# Side-chain edits in a minibinder against a DUF2141 protein

The target was a DUF2141 domain-containing protein from Sphingomonadaceae.

Target sequence: MARVTLKAACRAALAAGLALAASGAHAQVLGSDAAACVGEQGPAILATVTGLKDRVGTLKLELYPPNEDDFLAGDNDLMKAGKVFRRIAVAPPASGDAVICIRVPRPGRYALFLGHDRDGKRKFNFWSDGAGFPSNHKIGRARPKLVDALIDAGPGVTRTVIRTQYLRGLGGFGFTR

Starting binder sequence: MTFKDFMKLVSWSPGDDLKELYDKILKLKEKEIKEAGGDEEERERLLEMKRKFKKEYKEYLKQ

The predicted pose of the binder on its target:
């Protein structure tokens, strides 16, 4: 009786193992919104993050309203005002590019920012952190321009590639490779 | 990096200590001066850029 019960539990464990193998597809798409991209549920943005300097800290994909006043504004202020803001935070993968999904509230225009928080602080730190935008224009020594962050999201999954930039000495922000 | 460039980057990082960031940039400026080595013309240019950077920082603090 007990040995037959163990055999049934092993079959249930194998079924759970198959579910974990199916969940392995989720390891390709990171973050709490992954289902929106994997299932093509949308509306969502699937960002492929390349050019990571290292694998420390946290990758943060952030969605902002598409205007100068709101772009990179404080998240608490945006949310209190009922404005668009969403953050997906994930650990960088051990190797390869990071593929991160973020839901958008409706099809339309947004500003998208990737931060690589390497110092554990909540606010962006130009000394230690990485940054990226859909345009992949070199940031240099200036505050990022809204036009470099703009992205038009459709009703499905909108795909973009973001090359991460870091402070490269006195020349300002640039790519690692 | 001029002081204006530095302040643009600082405006992006509002949560950080201005003095701490300033000191870090000065260390990079000192490093590039040392790396200029025997190139006296480049070294003089970098020293003048550093002096102007420090002057503008001090003037900023007075406001």
């Amino acid at each position: 009786m007990a040995r037959v019960t163990l055999k049934a539990a092993c079959r249930a464990a194998l079924a759970a193992g198959l579910a974990l193998a199916a969940s392995g597809a989720h390891a390709q798409v990171l973050g709490s919104d992954a289902a929106a991209c994997v299932g093509e549920q949308g509306p969502a943005i699937l960002a492929t993050v390349t050019g990571l300097k290292d694998r420390v800290g946290t990758l943060k994909l952030e969605l902002y309203p598409p205007n100068e006043d709101d772009f990179l504004a404080g998240d608490n202020d945006l949310m209190k005002a009922g404005k668009v803001f969403r953050r997906i935070a994930v650990a960088p993968p051990a190797s390869g590019d990071a593929v991160i999904c973020i839901r958008v509230p409706r099809p339309g225009r947004y500003a998208l920012f990737l931060g690589h928080d390497r110092d554990g602080k909540r606010k962006f730190n130009f000394w230690s952190d990485g940054a990226g935008f859909p345009s992949n224009h070199k940031i240099g020594r200036a505050r990022p321009k809204l036009v470099d962050a703009l992205i038009d999201a459709g009703p499905g999954v909108t795909r973009t590639v973001i090359r991460t930039q870091y402070l490269r000495g006195l020349g300002g922000f640039g790519f690692t490779r | 990096m001029t002081f204006k460039d530095f302040m643009k980057l600082v405006s992006w990082s509002p949560g950080d200590d201005l003095k701490e960031l300033y000191d870090k940039i000065l260390k990079l400026k000192e490093k590039e001066i040392k790396e200029a080595g025997g190139d006296e013309e480049e070294r003089e240019r970098l020293l003048e850029m550093k002096r102007k950077f420090k002057k503008e920082y001090k003037e900023y603090l007075k406001q």

All structures and binding outcomes here came from computation rather than experiment.

## Step 1: W12F

W12F, in the binder's first helix, made predicted binding weaker. The tryptophan had nestled among target residues L72, F113, F124, A131, I139, P144 and F173, whereas the variant could not be placed reliably. Phenylalanine is aromatic but smaller, so it probably filled this broad hydrophobic pocket less well. The starting sequence remained the working design.

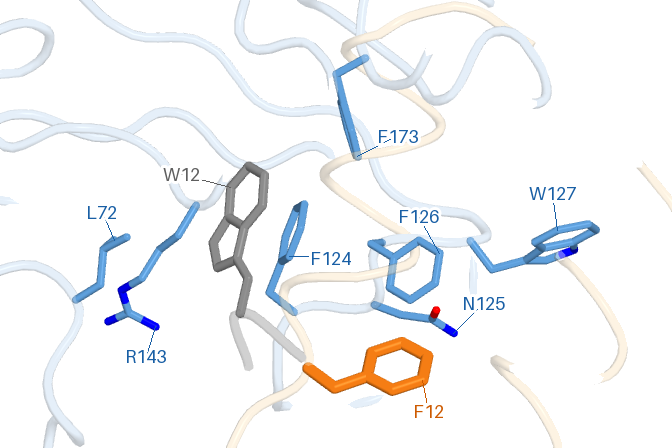
W12F overlaid on the earlier pose near target L72, F124 and F173, with the old side chain gray, the new one orange and target residues blue. The close-ups each come from a single predicted structure, whose polar contacts are dashed; the text follows the consensus of the predictions, so the two can differ.

## Step 2: K8Q/V10M

With K8Q/V10M, both in the first helix, the modelled interface improved greatly. Glutamine lay against target A142, as lysine had. Valine had only grazed target F126, but the longer methionine packed against it, and binder L21 gained contact with target W127.

Better coverage of F126 may have helped, as may removing a positive charge near target R141 and R143; the two effects were not separated. Both edits entered the working design.

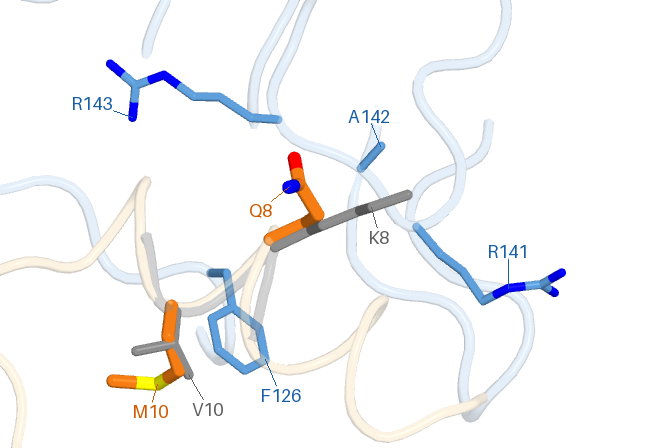
K8Q/V10M with target F126, R141, A142 and R143.

## Step 3: Q8T/L9K

Q8T/L9K gave much weaker predicted binding and was dropped. Binder Q8 had touched target A142, while L9 had sat among target F126, R141 and F173. No dependable pose emerged for the variant. Lysine plausibly suited a site of aromatic rings and an arginine poorly, though the beta-branched threonine could also have destabilized the helix.

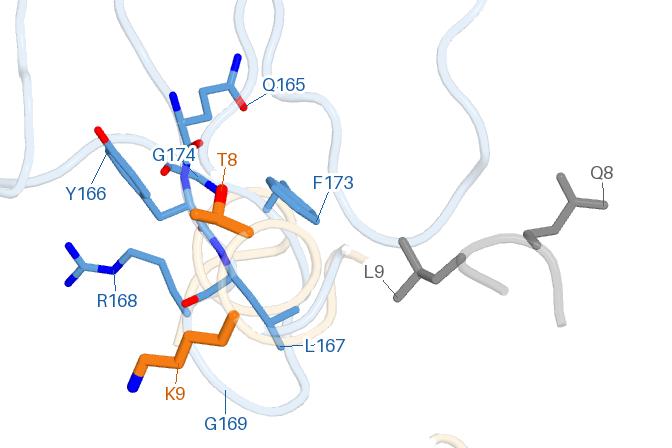
Q8T/L9K superimposed on the earlier pose, with target L167, R168 and F173.

## Step 4: K24N/L28D

After K24N/L28D, in the second helix, the modelled interface deteriorated sharply, leaving the binder's placement uncertain. Both original side chains had rested on target W127, and the leucine also reached target G169 and L170. Short polar replacements probably could not cover this greasy patch, and aspartate would be costly to bury there. Neither edit was kept.

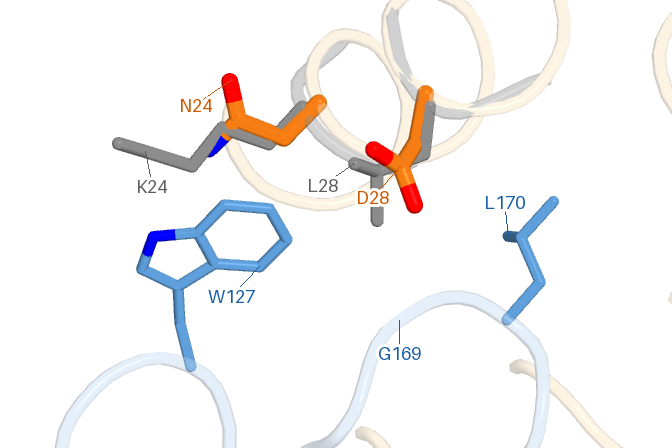
K24N/L28D laid over the earlier pose, beside target W127, G169 and L170.

## Step 5: Q8M

The single edit Q8M left predicted binding far weaker. Glutamine had contacted target A142; with methionine, the binder shifted and the side chain merely brushed target R141 and R143. A polar amide may suit this arginine-flanked spot better, although the small change in contacts did not fully explain so large a loss. Q8 stayed in the binder.

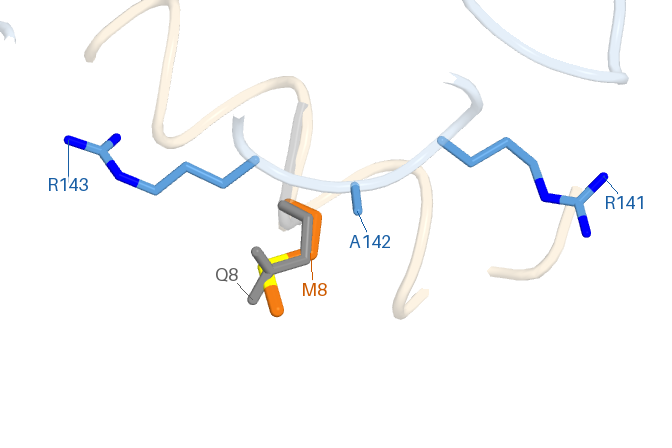
Q8M beside target R141, A142 and R143.

## Step 6: W12F

When W12F was made on the design carrying K8Q/V10M, the modelled interface deteriorated severely. In this background the tryptophan's pocket also included target F133, and the phenylalanine variant again lacked a credible pose. The repeat suggested that the pocket favored the full bulk of the indole ring, and the working design kept it.

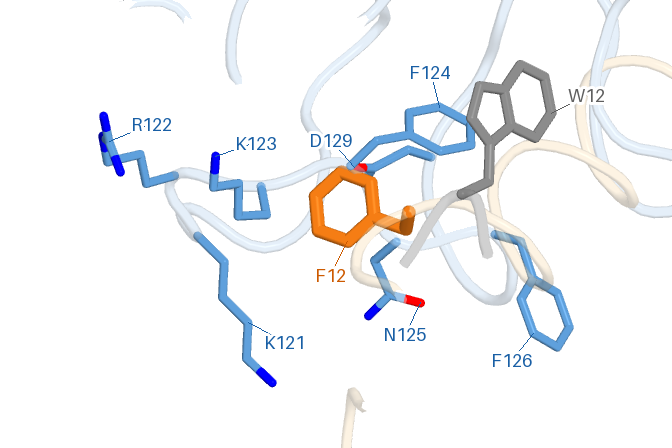
W12F placed on the earlier pose, with target K123, F124, N125 and F126.

## Step 7: W12F/M49A

Combining W12F with M49A made predicted binding much weaker, and the pair was discarded. Binder M49, in the third helix, had made no consistent contact with the target, and the variant's own contacts could not be trusted. Since W12F alone had already caused a large loss, this step said little about M49A beyond its failure to compensate.

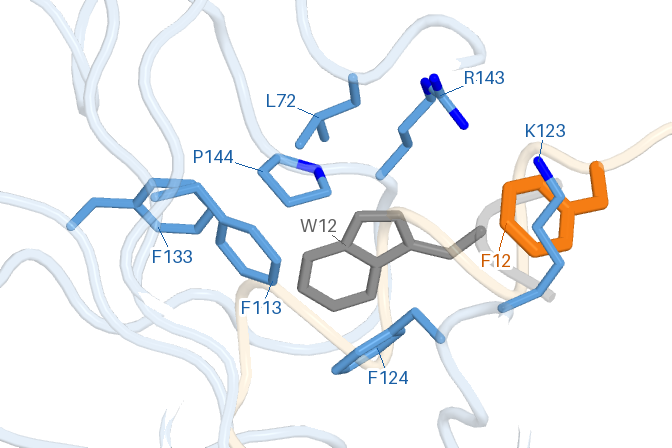
W12F from the double variant, overlaid on the earlier pose near target L72, F113, F124 and F133.

## Step 8: M10I/K24T

Under M10I/K24T the modelled interface deteriorated badly, with no well-defined binding mode. Binder M10 had leaned on target F126, and binder K24 on target W127. Both replacements are shorter and beta-branched, so either might have fallen short of its aromatic partner or fitted its helix less comfortably. The working design was unchanged.

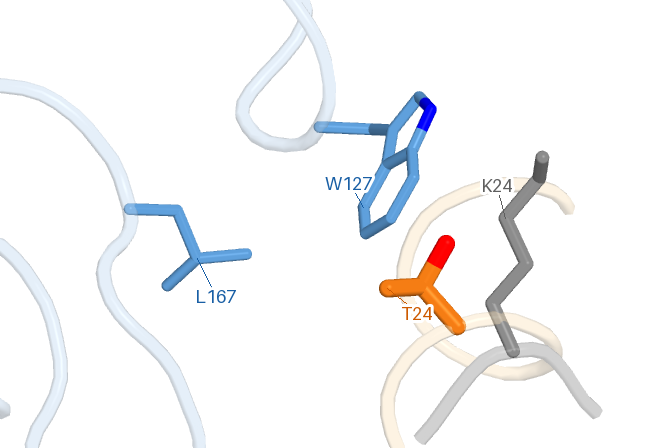
K24T with target W127 and L167.

## Step 9: L9W/K24W

L9W/K24W put a tryptophan in each of the first two helices, and predicted binding became far weaker. Leucine had fitted between target F126, R141 and F173, and lysine had lain along target W127. The variant had no reliable arrangement and was set aside. Crowding at binder position 9 was a reasonable suspect, though either large ring could have interfered.

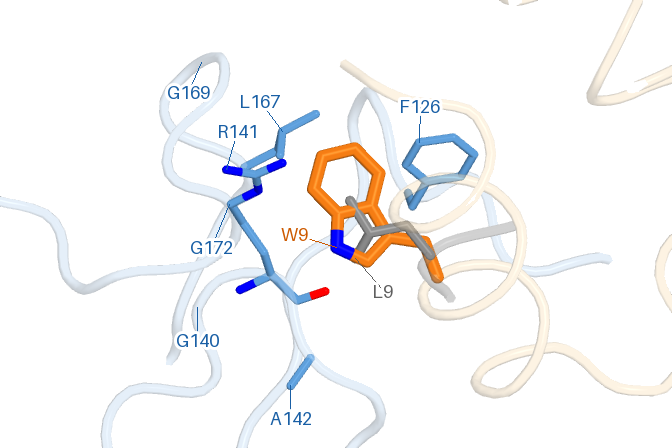
L9W near target F126, R141, A142 and L167.

## Step 10: L9E/E32D

The pair L9E/E32D caused a steep deterioration of the modelled interface and was not retained. Where the variant would sit was unclear. Glutamate might in principle pair with target R141, but it also put a charge where leucine had met the rings of target F126 and F173. In the second helix, shortening binder E32 may have cost its contact with target L170.

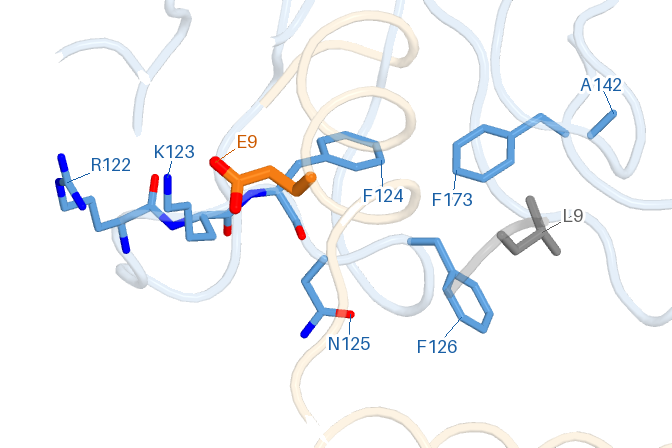
L9E mapped onto the earlier pose, with target F126, A142 and F173.

## Step 11: D5E/L9S

For D5E/L9S, both in the first helix, predicted binding was much weaker. Binder D5 had formed a salt bridge with target R141, which binder L9 also touched. The variant found no convincing pose and was dropped. Glutamate preserved the charge while serine gave up most of leucine's nonpolar surface, making L9S the likelier cause, though it was not tested alone.

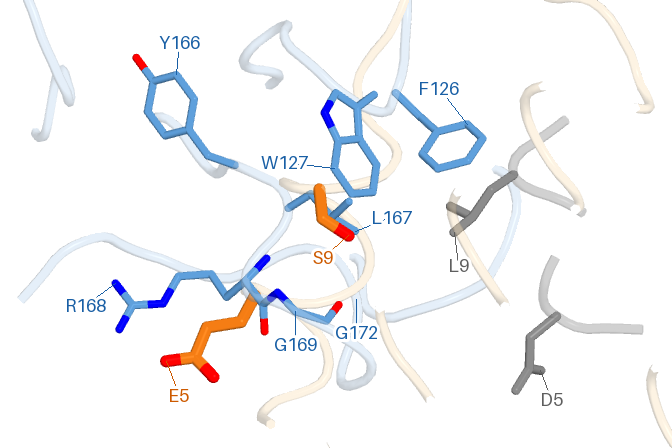
D5E/L9S overlaid on the earlier pose, with target F126, W127 and L167.

## Step 12: S13K

S13K, in the loop after the first helix, was enough to make the modelled interface deteriorate greatly. Serine had hydrogen-bonded to the backbone of target F124 and F126; with lysine, the binder could not be positioned with confidence. A small hydroxyl can tuck close to a backbone in a way that a long, charged side chain probably could not. Serine was retained.

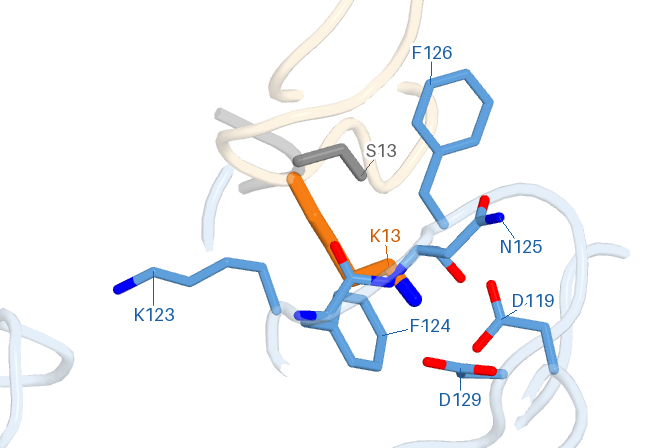
S13K superimposed on the earlier pose, near target F124, N125 and F126.

## Step 13: S13M/K24I

S13M/K24I led to far weaker predicted binding and was rejected. The binder moved, with methionine touching target F173 in place of serine's backbone hydrogen bonds, and isoleucine meeting target F126 where lysine had met W127. Binder W12 picked up target R143, but binder F6, L9 and M10 all lost target F126. Together with S13K, this suggested that serine helped hold the binder in register, although K24I may have contributed.

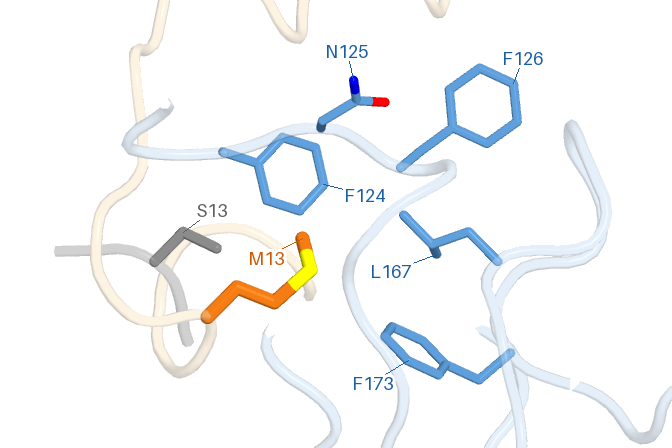
S13M with target F124, F126 and F173.

## Step 14: M10R/L21F

With M10R/L21F, the modelled interface deteriorated heavily and no trustworthy pose remained. Binder M10 and L21, from the first and second helices, had both contacted target F126, with the leucine also touching target W127. Arginine brought charge into that nonpolar cluster and phenylalanine added rigid bulk, so either could have disrupted it. Neither was carried forward.

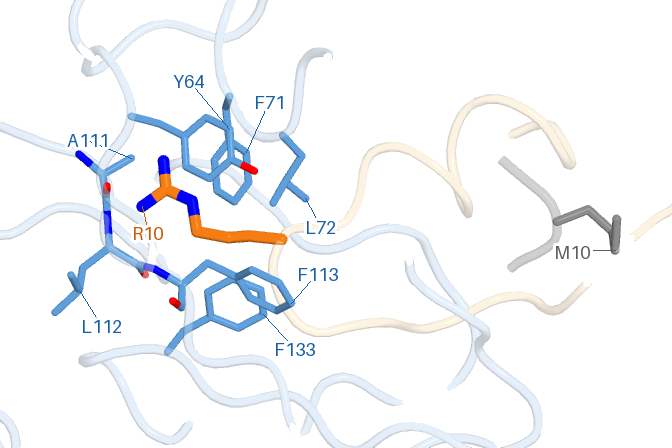
M10R laid onto the earlier pose, with target F71, L72, F113 and F133.

## Step 15: D5M/F6N

D5M/F6N, at neighboring first-helix positions, produced much weaker predicted binding. The edits removed both the carboxylate that had paired with target R141 and the ring that had rested against target F126. Either loss could have mattered, and the variant's placement was too uncertain to say more. The working design stood.

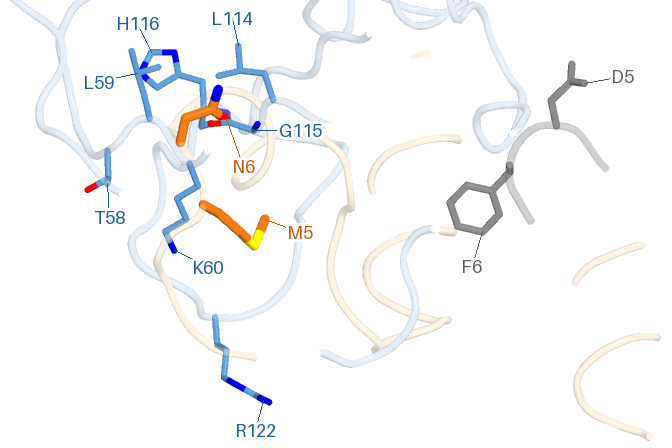
D5M/F6N overlaid on the earlier pose, with target K60, H116 and R122.

## Step 16: D16L

D16L, in the loop between the first two helices, made predicted binding stronger. Aspartate had formed a salt bridge with target K121 and touched target N125. Leucine gave up the salt bridge, kept the N125 contact and added target F126. Elsewhere, binder Q8 gained a hydrogen bond to the backbone of target R143.

Salt bridges exposed to water often contribute little, so extra packing around F126 plausibly outweighed the lost charge pair. D16L joined the working design.

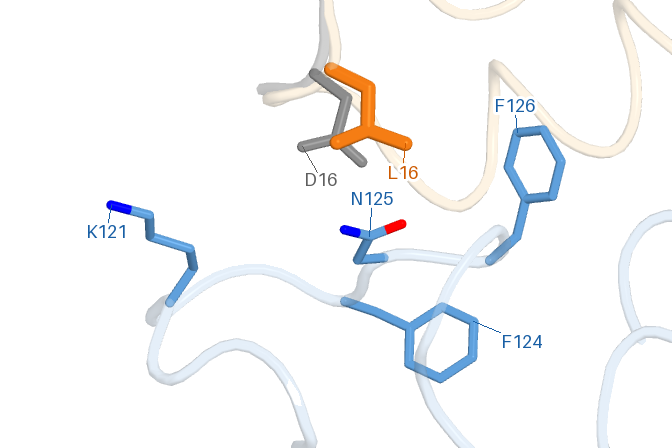
D16L with target K121, N125 and F126.

## Step 17: L21Y/K29F

Following L21Y/K29F, both in the second helix, the modelled interface improved. Tyrosine preserved leucine's contacts with target F126 and W127 and added a hydrogen bond to target N125. Phenylalanine met target L170, as lysine had, but offered a fully nonpolar surface.

Binder M1 and E32 also gained hydrogen bonds to the backbone of target L170, while binder I25 lost contact with that residue and binder P14 reached target K123. The benefit could have come from either edit or both, and the pair was carried forward.

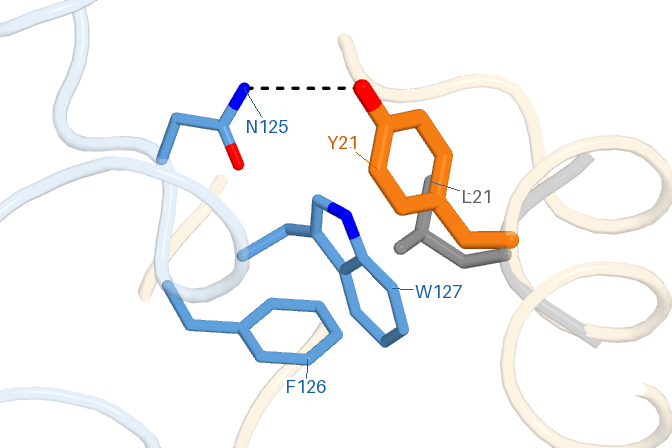
L21Y beside target N125, F126 and W127.

## Step 18: W12F/Y21N

W12F/Y21N resulted in weaker predicted binding and was not adopted. Phenylalanine still touched target L72, F113, F124, A131 and P144, but missed F133, I139 and F173, consistent with an underfilled pocket. Asparagine hydrogen-bonded to target W127, giving up tyrosine's aromatic packing and its bond to target N125.

Binder F6 and P14 lost their target contacts, while binder Q8 gained packing against target R143. The earlier steps implicated W12F, but the share due to Y21N remained unknown.

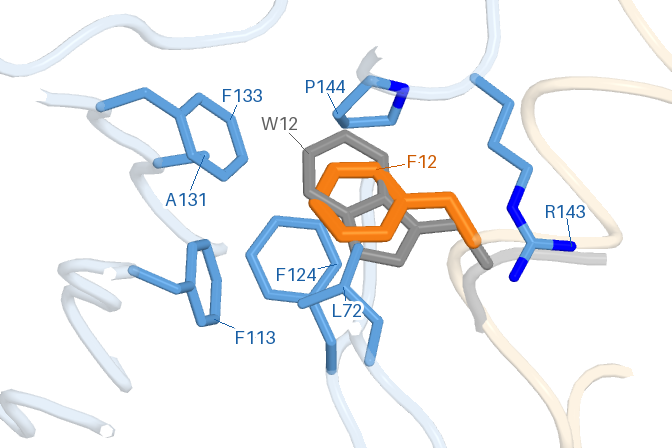
W12F among target L72, F113, F124, F133 and P144.

## The final design and what the target favors

The best design overall carried K8Q/V10M/D16L/L21Y/K29F. Its interface was modelled with confidence, and its predicted binding was far stronger than that of the start.

Final binder sequence: MTFKDFMQLMSWSPGLDLKEYYDKILKLFEKEIKEAGGDEEERERLLEMKRKFKKEYKEYLKQ

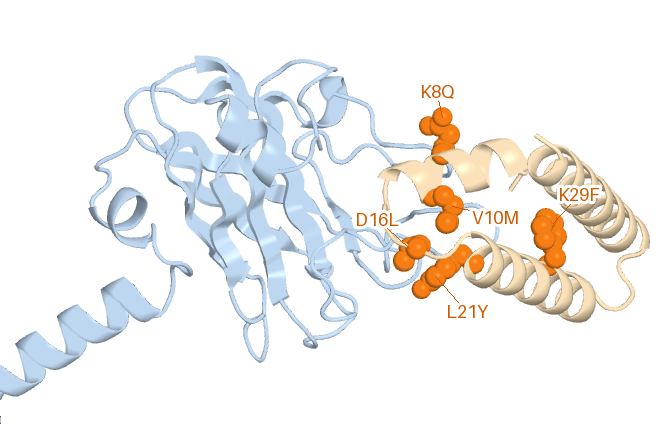
The final complex, with the target pale blue, the binder pale orange and side chains that differ from the start as orange spheres.

The predictions favored tryptophan at binder position 12 to fill the hydrophobic pocket, serine at 13 to bond with the target backbone, and glutamine at 8 beside the target's arginines. Leucine at 16 outperformed a salt-bridging aspartate. Each of these preferences was supported by a single edit.

The remaining evidence came from paired edits and was less specific. Around target F126, the predictions favored a nonpolar cluster of binder F6, L9 and M10, joined by Y21 with its additional hydrogen bond. They also favored binder D5 opposite target R141, and long or hydrophobic side chains at binder K24, L28, F29 and E32 along target W127 and L170.

For predicted binding, the binder changes to avoid were a smaller ring at 12, a long side chain at 13 and methionine at 8. Variants also fared poorly when they included a charged, small polar or oversized residue at 9, or shortened the side chains covering target F126, W127 and L170.